# Nanobody edits against a bacterial GNAT-domain toxin

The target is a GNAT-domain protein, the toxin component of a bacterial toxin-antitoxin system; the sequence used may cover only one domain. The binding site combines a strand near its N-terminus, adjoining loops and a helical surface bearing both hydrophobic and charged side chains. All structures and binding effects described here are predicted by computation, and none is measured in the laboratory.

Target sequence: MIVAENEQGALAAFMGIEGQKLEMLFISPEERERGLERKLFQYGMEKFAVNTLGVNEQNPQANGFYEHMGFQVFKRTDHDEQGNPYPILYMRPV

Starting nanobody: QVQLVESGGGLVQVGGSLRLSCVVSGSQGMTQSKGWYRQAPGKRREMVADIMSAPFNIYAGSVKGRFTISRDNAKKTSYLQMNNVKPEDTGVYYCRLRQQFEYWGQGTQVTVSS

The two are predicted to dock like this:
């Protein structure tokens, strides 16, 4: 897990990576609209070689963000990894 | 010539504190150490703290709340404040500078004893 702090030392974001897969990316509400998502995701790509991720198909804003970052869907499943009936789109760089 | 010199390592008791310094010389105004890494015997070098872009600092989850990275631009010095140290913090600590080439210091040993 990687933690980002703002200049006051407060939690700004965290990013979970397993191997080369992004498992989570959270930005605190106070830090949104500052470009932190893009900067942190790029850090994950550059430093941890992140090259895959999964997003819930029912979350089109997340899909749009990763497509803007140069990722594309390459696989879809009907259930998430916990077996719940939530379809997952798996994405990787173009 | 760019040179990085770490200092401040040594023996520290569990729960204690230590402050590491990294001085960059031979590069003016545009270059400072951005990150601290550590390597325990038999393990890979791992990121401990890094400056991603102002104003955000990044930490390994294992050191969050215990370690703080900072800089003094006038002295071209990067600091790692280590608080509440644990045995797993033992290792050689390196500062890193990335430009056209990647530069590392020689490292400073930190040993946490009970």
């Amino acid at each position: 897990m990687i933690v980002a702090e703002n200049e006051q030392g407060a939690l700004a974001a965290f990013m979970g990576i397993e191997g080369q897969k992004l498992e989570m990316l959270f930005i605190s509400p106070e830090e949104r609209e500052r470009g932190l998502e893009r900067k942190l995701f790029q850090y994950g790509m550059e430093k941890f070689a992140v090259n895959t991720l999964g997003v819930n198909e029912q979350n089109p804003q997340a899909n749009g963000f990763y497509e803007h970052m140069g990722f594309q869907v390459f696989k879809r499943t009907d259930h998430d990894e916990q077996g719940n009936p939530y379809p997952i789109l798996y994405m990787r760089p173009v | 010539q760019v040179q990085l010199v770490e200092s401040g390592g040594g023996l520290v008791q569990v729960g204690g504190s230590l402050r590491l310094s990294c001085v960059v010389s031979g590069s003016q105004g545009m270059t400072q150490s951005k990150g601290w890494y550590r390597q325990a015997p038999g393990k890979r070098r791992e990121m401990v703290a890094d400056i991603m872009s102002a104003p955000f600092n990044i930490y390994a989850g294992s050191v969050k709340g215990r370690f703080t990275i900072s800089r003094d631009n006038a002295k071209k010095t990067s600091y790692l404040q280590m608080n509440n140290v644990k045995p797993e913090d033992t290792g050689v600590y390196y500062c890193r500078l990335r430009q056209q080439f990647e530069y590392w210091g020689q490292g400073t040993q930190v040993t946490v004893s009970s």

Numbering is sequential along each chain, not by an antibody scheme. In the starting model, the nanobody's CDR2 and the framework just after it form backbone hydrogen bonds with target Met1, Val3 and Glu5. CDR2 side chains reach the target's helical Leu36, Lys39, Leu40 and Tyr43, while CDR3 lies near its Lys47.

Every edit is in the binder. Each candidate is made from, and compared with, the best design so far, called the reference.

## 1. F56N and I58V

The CDR2 edits F56N and I58V give a large predicted loss. In the reference, binder Phe56 rests against target Asn6, Ala12 and Leu36, and binder Ile58 against target Ile2 and Tyr43. Both replacements offer less hydrophobic surface, a plausible cause, but the candidate has no reliable pose in which to check this.

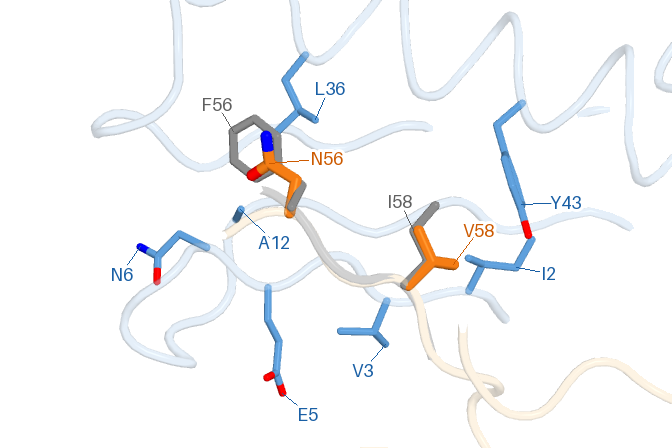
F56N and I58V laid onto the reference pose near target Ile2, Ala12, Leu36 and Tyr43, with old side chains gray, new ones orange and target residues blue. The close-ups each come from a single predicted structure, whose polar contacts are dashed; the description keeps to bonds found in a majority of the models.

## 2. F56L

With F56L alone, predicted affinity falls. Leucine keeps the contact with target Leu36 but loses Asn6 and Ala12, suggesting that it cannot span the surface the ring covers. A new contact between binder Met47 and target Ile2 does not make up the difference.

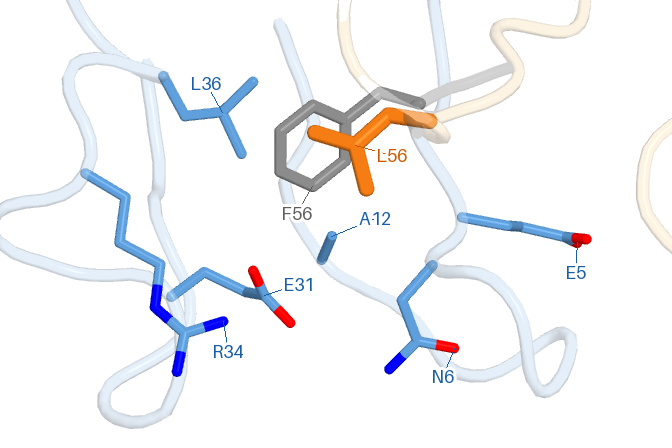
F56L beside target Asn6, Ala12 and Leu36.

## 3. S53T, F56I and Y59E

Combining S53T, F56I and Y59E, the candidate is predicted to bind far more weakly. Its placement is uncertain. The edits alter the serine against target Lys39 and remove two aromatic rings, including binder Tyr59, which lies on target Glu5. Glutamate there might repel Glu5, although no edit can be singled out.

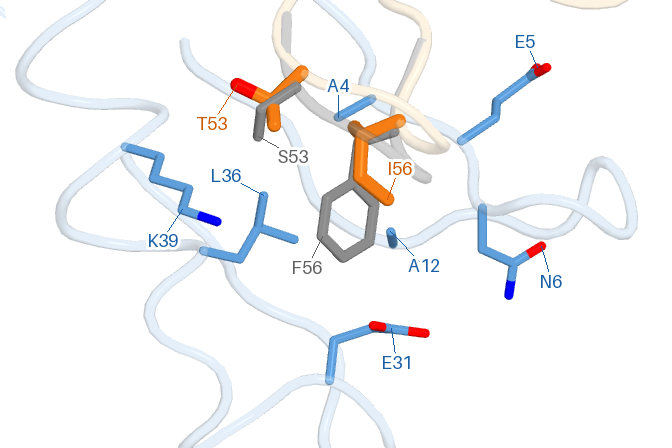
F56I and S53T with target Asn6, Ala12, Leu36 and Lys39.

## 4. P55G and Y59Q

P55G with Y59Q lowers predicted affinity. In the reference, binder Pro55 touches target Glu7, and binder Tyr59 pairs its backbone with target Val3. A looser loop and the missing ring over target Glu5 could both matter, but the new contacts cannot be established.

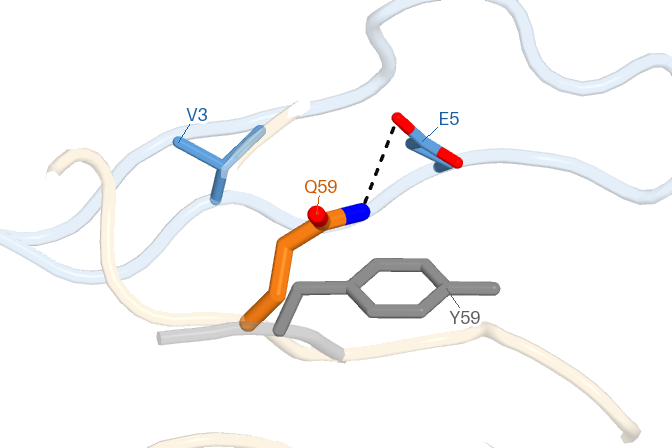
Y59Q next to target Val3 and Glu5.

## 5. A54S, F56I and Y59S

The modelled interface deteriorates with A54S, F56I and Y59S, and again no dependable pose emerges. Binder Ala54 only grazes target Lys39, so removal of the rings at 56 and 59 seems the likelier explanation.

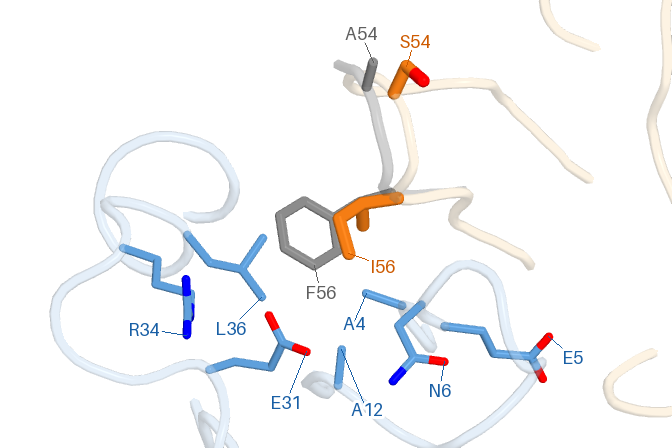
F56I and A54S near target Asn6, Ala12 and Leu36.

## 6. D50W, S53N and I58V

For D50W, S53N and I58V together, predicted affinity is much lower. Binder Asp50 hydrogen-bonds to target Tyr43 in the reference, and tryptophan replaces that small acceptor with a bulky ring. The other edits change side chains touching target Lys39, Ile2 and Tyr43. Without a credible pose, the cause stays open.

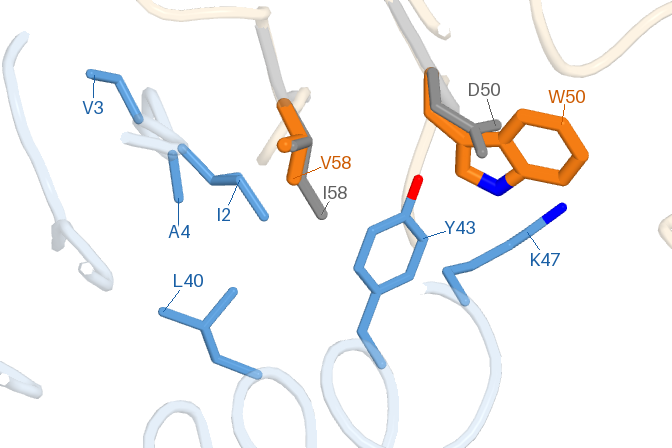
I58V and D50W laid onto the reference pose beside target Ile2, Leu40, Tyr43 and Lys47.

## 7. I58L and R98K

I58L and the CDR3 edit R98K yield a predicted gain. Binder Leu58 retains target Ile2 and Tyr43 and also reaches Ala4 and Leu40, apparently filling the hydrophobic space between strand and helix more fully. Binder Arg98 sits close to the like-charged target Lys47, whereas Lys98 makes no persistent contact in this model. Either change could help. Elsewhere, binder Met47 meets target Ile2, and binder Met52 loses target Tyr43. Both edits enter the reference.

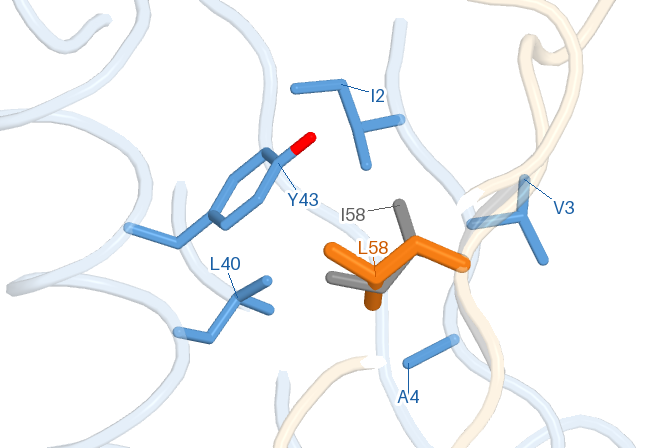
I58L among target Ile2, Ala4, Leu40 and Tyr43.

## 8. S53E, N57R and L58I

S53E, N57R and L58I leave predicted affinity about level, and the reference stands. Binder Glu53 turns a glancing contact with target Lys39 into a salt bridge, and Arg57 keeps the backbone bond to target Glu5. Isoleucine at 58, however, gives up target Ala4 and Leu40. The added charge pair and reduced packing may offset each other.

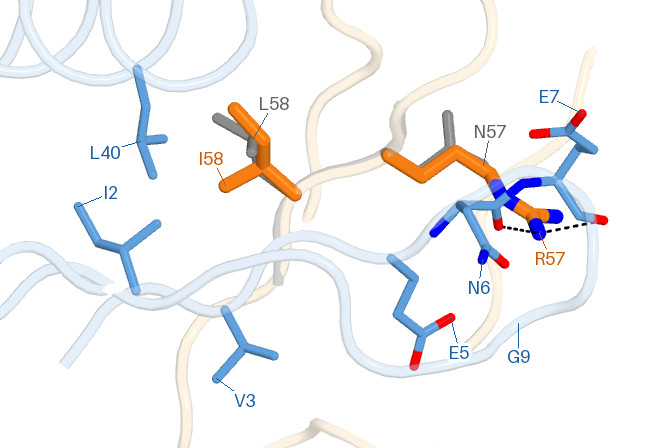
L58I and N57R with target Ile2, Glu5 and Leu40.

## 9. M52L

With M52L in CDR2, the nanobody is predicted to bind more tightly. Like methionine, leucine touches target Lys39 and Leu40, and it also restores the contact with Tyr43. Its branched, less flexible side chain probably suits this helical surface better. The edit is carried forward.

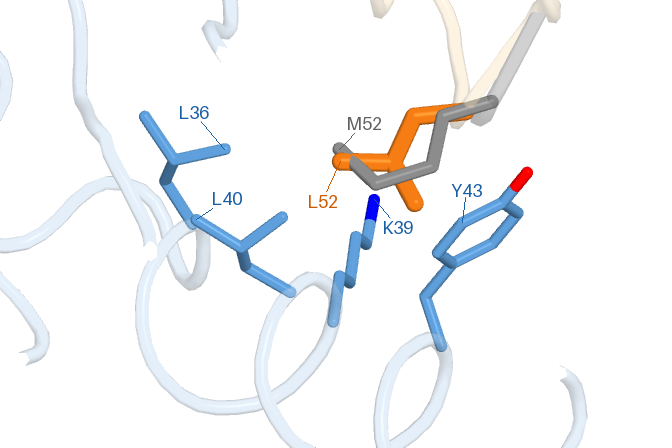
M52L against target Lys39, Leu40 and Tyr43.

## 10. D50L, Y59T and R96S

Predicted affinity falls sharply with D50L, Y59T and R96S. Serine removes a CDR3 positive charge near target Lys47, which might be expected to help. Yet leucine cannot reproduce the hydrogen bond from binder Asp50 to target Tyr43, and threonine lacks the ring that lies on target Glu5. The pose is too uncertain to separate these effects.

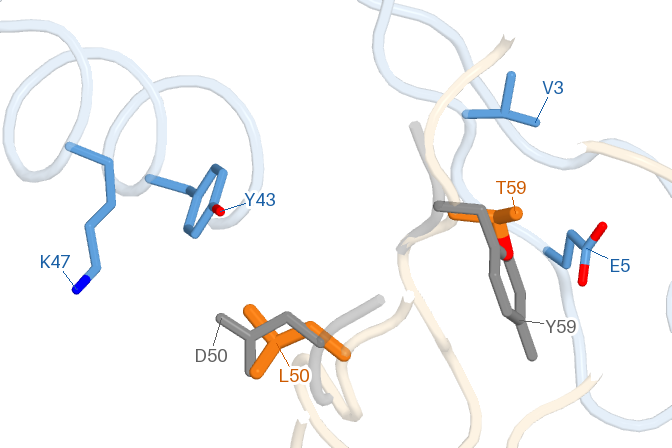
Y59T and D50L near target Val3, Glu5, Tyr43 and Lys47.

## 11. F56L

F56L, now on the reference carrying Leu52 and Leu58, produces a predicted loss. Phenylalanine here covers target Asn6, Ala12, Glu31 and Leu36, while leucine keeps only Asn6 and Leu36. As in candidate 2, the smaller side chain seems to leave part of the patch uncovered.

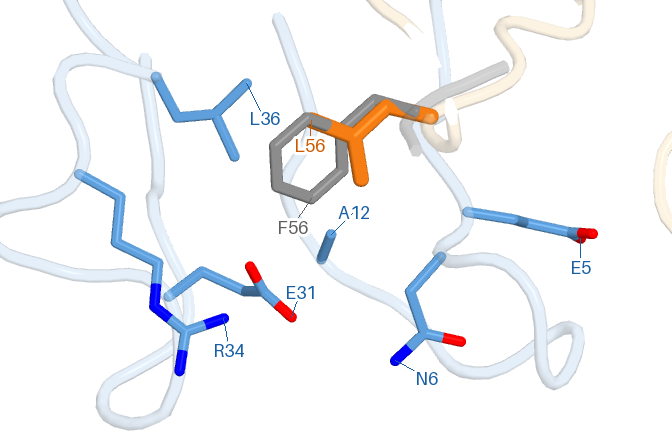
F56L with target Asn6, Ala12, Glu31 and Leu36.

## 12. N57H

N57H makes little difference to predicted affinity and is not retained. Histidine preserves the backbone hydrogen bond to target Glu5. Binder framework residue Lys64 gains a salt bridge to that same glutamate, without evident benefit.

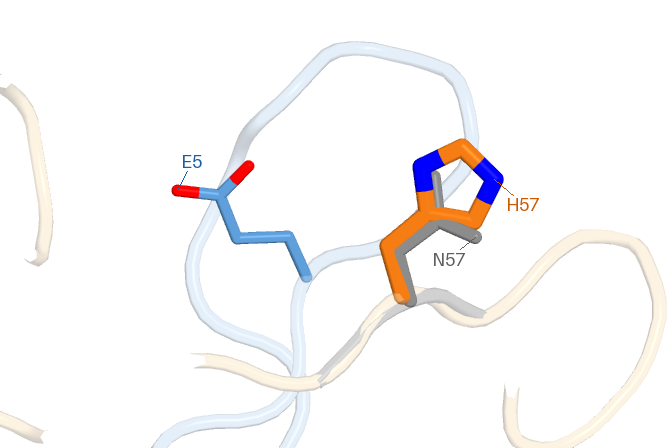
N57H beside target Glu5.

## 13. N57S

After N57S, the modelled interface is essentially unchanged, and so is the reference. The smaller serine holds the same bond to target Glu5, consistent with this position acting through its main chain.

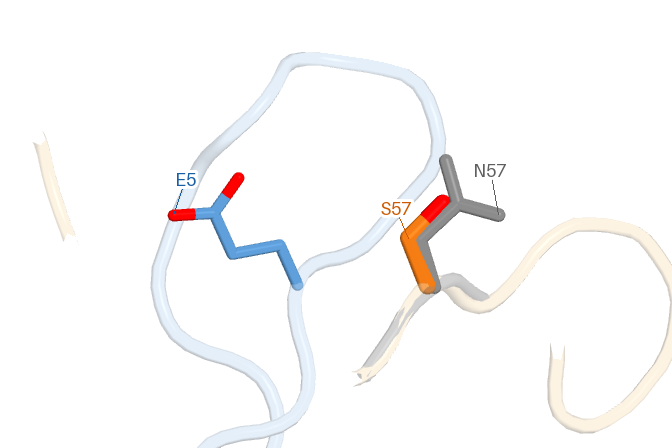
N57S alongside target Glu5.

## 14. N57D

The N57D candidate is predicted to bind about as tightly as the reference, which stays. The backbone bond to target Glu5 persists, and the salt bridge from binder Lys64 appears again. Even a negative charge is tolerated beside this acidic target residue.

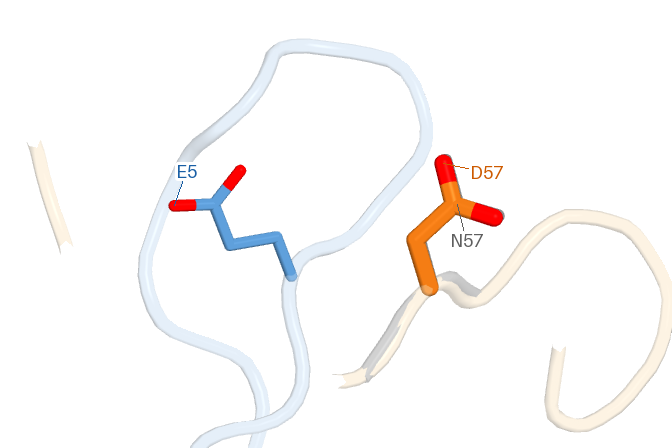
N57D next to target Glu5.

## 15. P55N, F56Y and N57K

With P55N, F56Y and N57K, predicted affinity rises. Where proline only rests against target Glu7, binder Asn55 adds backbone and side-chain hydrogen bonds; unlike proline, it has a backbone NH to offer. Binder Tyr56 keeps the ring's contacts, and its hydroxyl allows a hydrogen bond to target Glu31.

Binder Lys57 retains the backbone bond to target Glu5, which binder Lys64 now touches and pairs with by charge, while binder Ser53 loses a hydrogen bond to target Lys39. The neutral results of candidates 12 to 14 point toward positions 55 and 56 as the source of the gain, but neither is tested alone. All three edits join the reference.

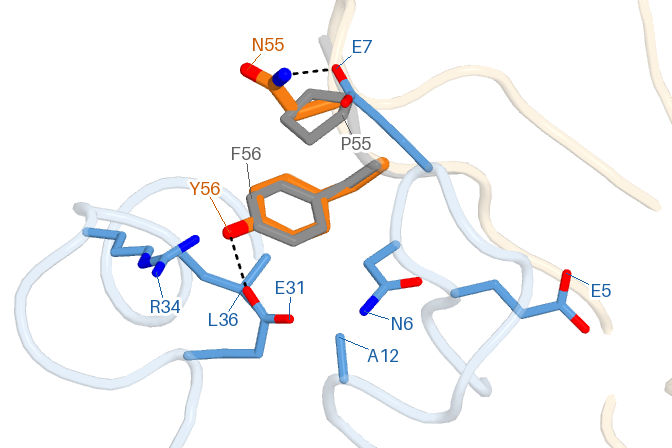
F56Y and P55N with target Asn6, Glu7, Ala12, Glu31 and Leu36.

## 16. D50N and L52F

D50N with L52F gives lower predicted affinity. Binder Phe52 adds target Leu36 and Leu40 to the Lys39 and Tyr43 that leucine touches in this reference. Binder Asn50, though, loses the hydrogen bond to target Tyr43 and scarcely reaches it. The lost bond may outweigh the extra packing, or the larger ring may itself disturb the fit.

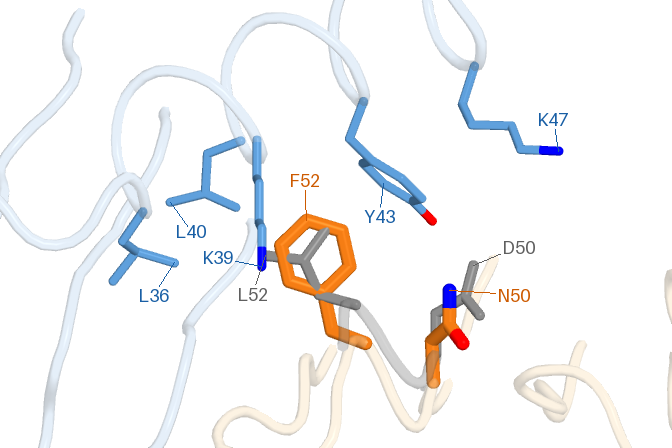
L52F and D50N near target Leu36, Lys39, Leu40 and Tyr43.

## 17. T31L, S53P and Y56L

The modelled interface deteriorates severely with T31L, S53P and Y56L. Binder position 31, in CDR1, has no lasting target contact before or after, and Pro53 loses serine's faint contact with target Lys39. Binder Leu56 retains only target Leu36, giving up Asn6, Ala12 and Glu31. The backbone bond from binder Asn55 to target Glu7 also disappears, as do the contacts of binder Met47 with target Ile2 and binder Leu52 with target Lys39.

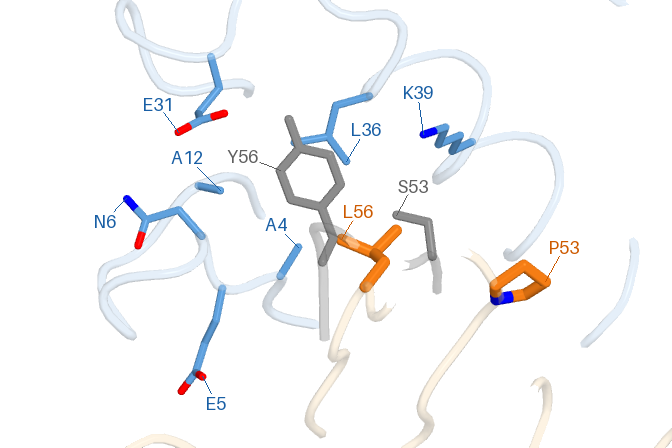
Y56L and S53P with target Asn6, Ala12, Glu31, Leu36 and Lys39.

## 18. Y56L

Y56L by itself brings a large predicted loss. Leucine again touches only target Leu36 and cannot hydrogen-bond to Glu31, and neighbouring binder Asn55 loses a hydrogen bond to target Glu7. The ring may therefore support the surrounding loop as well as cover the target. This edit alone could account for the outcome of candidate 17.

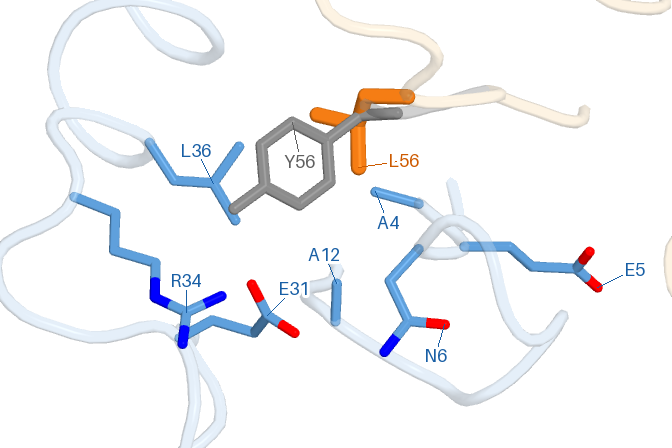
Y56L beside target Asn6, Ala12, Glu31 and Leu36.

## The best design and what the target favors

Candidate 15 is the best overall, carrying M52L, P55N, F56Y, N57K, I58L and R98K. Its predicted affinity is much higher than that of the starting nanobody, and its interface is modelled with moderate confidence.

Final nanobody: QVQLVESGGGLVQVGGSLRLSCVVSGSQGMTQSKGWYRQAPGKRREMVADILSANYKLYAGSVKGRFTISRDNAKKTSYLQMNNVKPEDTGVYYCRLKQQFEYWGQGTQVTVSS

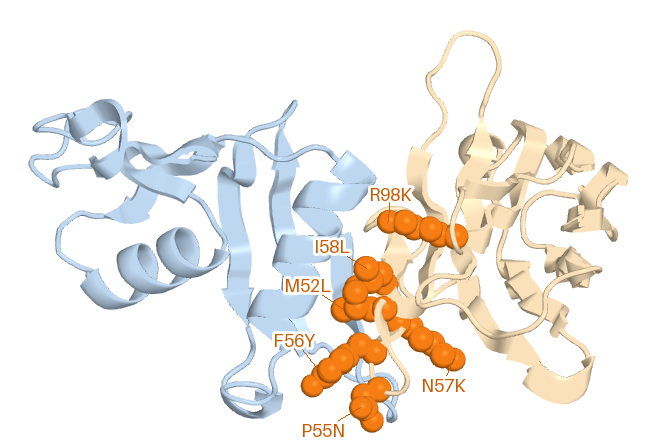
The final complex, with the target pale blue, the binder pale orange and side chains that differ from the start as orange spheres.

The predictions favor a binder that pairs its backbone with the target's N-terminal strand and adjoining loops, through binder positions 55, 57, 59 and 61, while covering the neighbouring helical surface. Position 56 calls for an aromatic ring across target Asn6, Ala12 and Leu36, with tyrosine also bonding to Glu31. Leucine suits position 52, against target Lys39 and Tyr43. It also appears to suit position 58, between target Ile2, Ala4, Leu40 and Tyr43, although that edit is never tested alone. Asparagine at 55 offers hydrogen bonds to target Glu7, whereas position 57 tolerates varied side chains.

The clearest thing to avoid is trading the ring at 56 for leucine. Binder Asp50, bonded to target Tyr43, and Tyr59, lying on target Glu5, also seem worth keeping: every candidate replacing either shows a predicted loss, though always alongside other edits. Binder Arg96 and Lys98 both lie near target Lys47 in the final model, and whether removing these like charges would raise predicted affinity remains unresolved.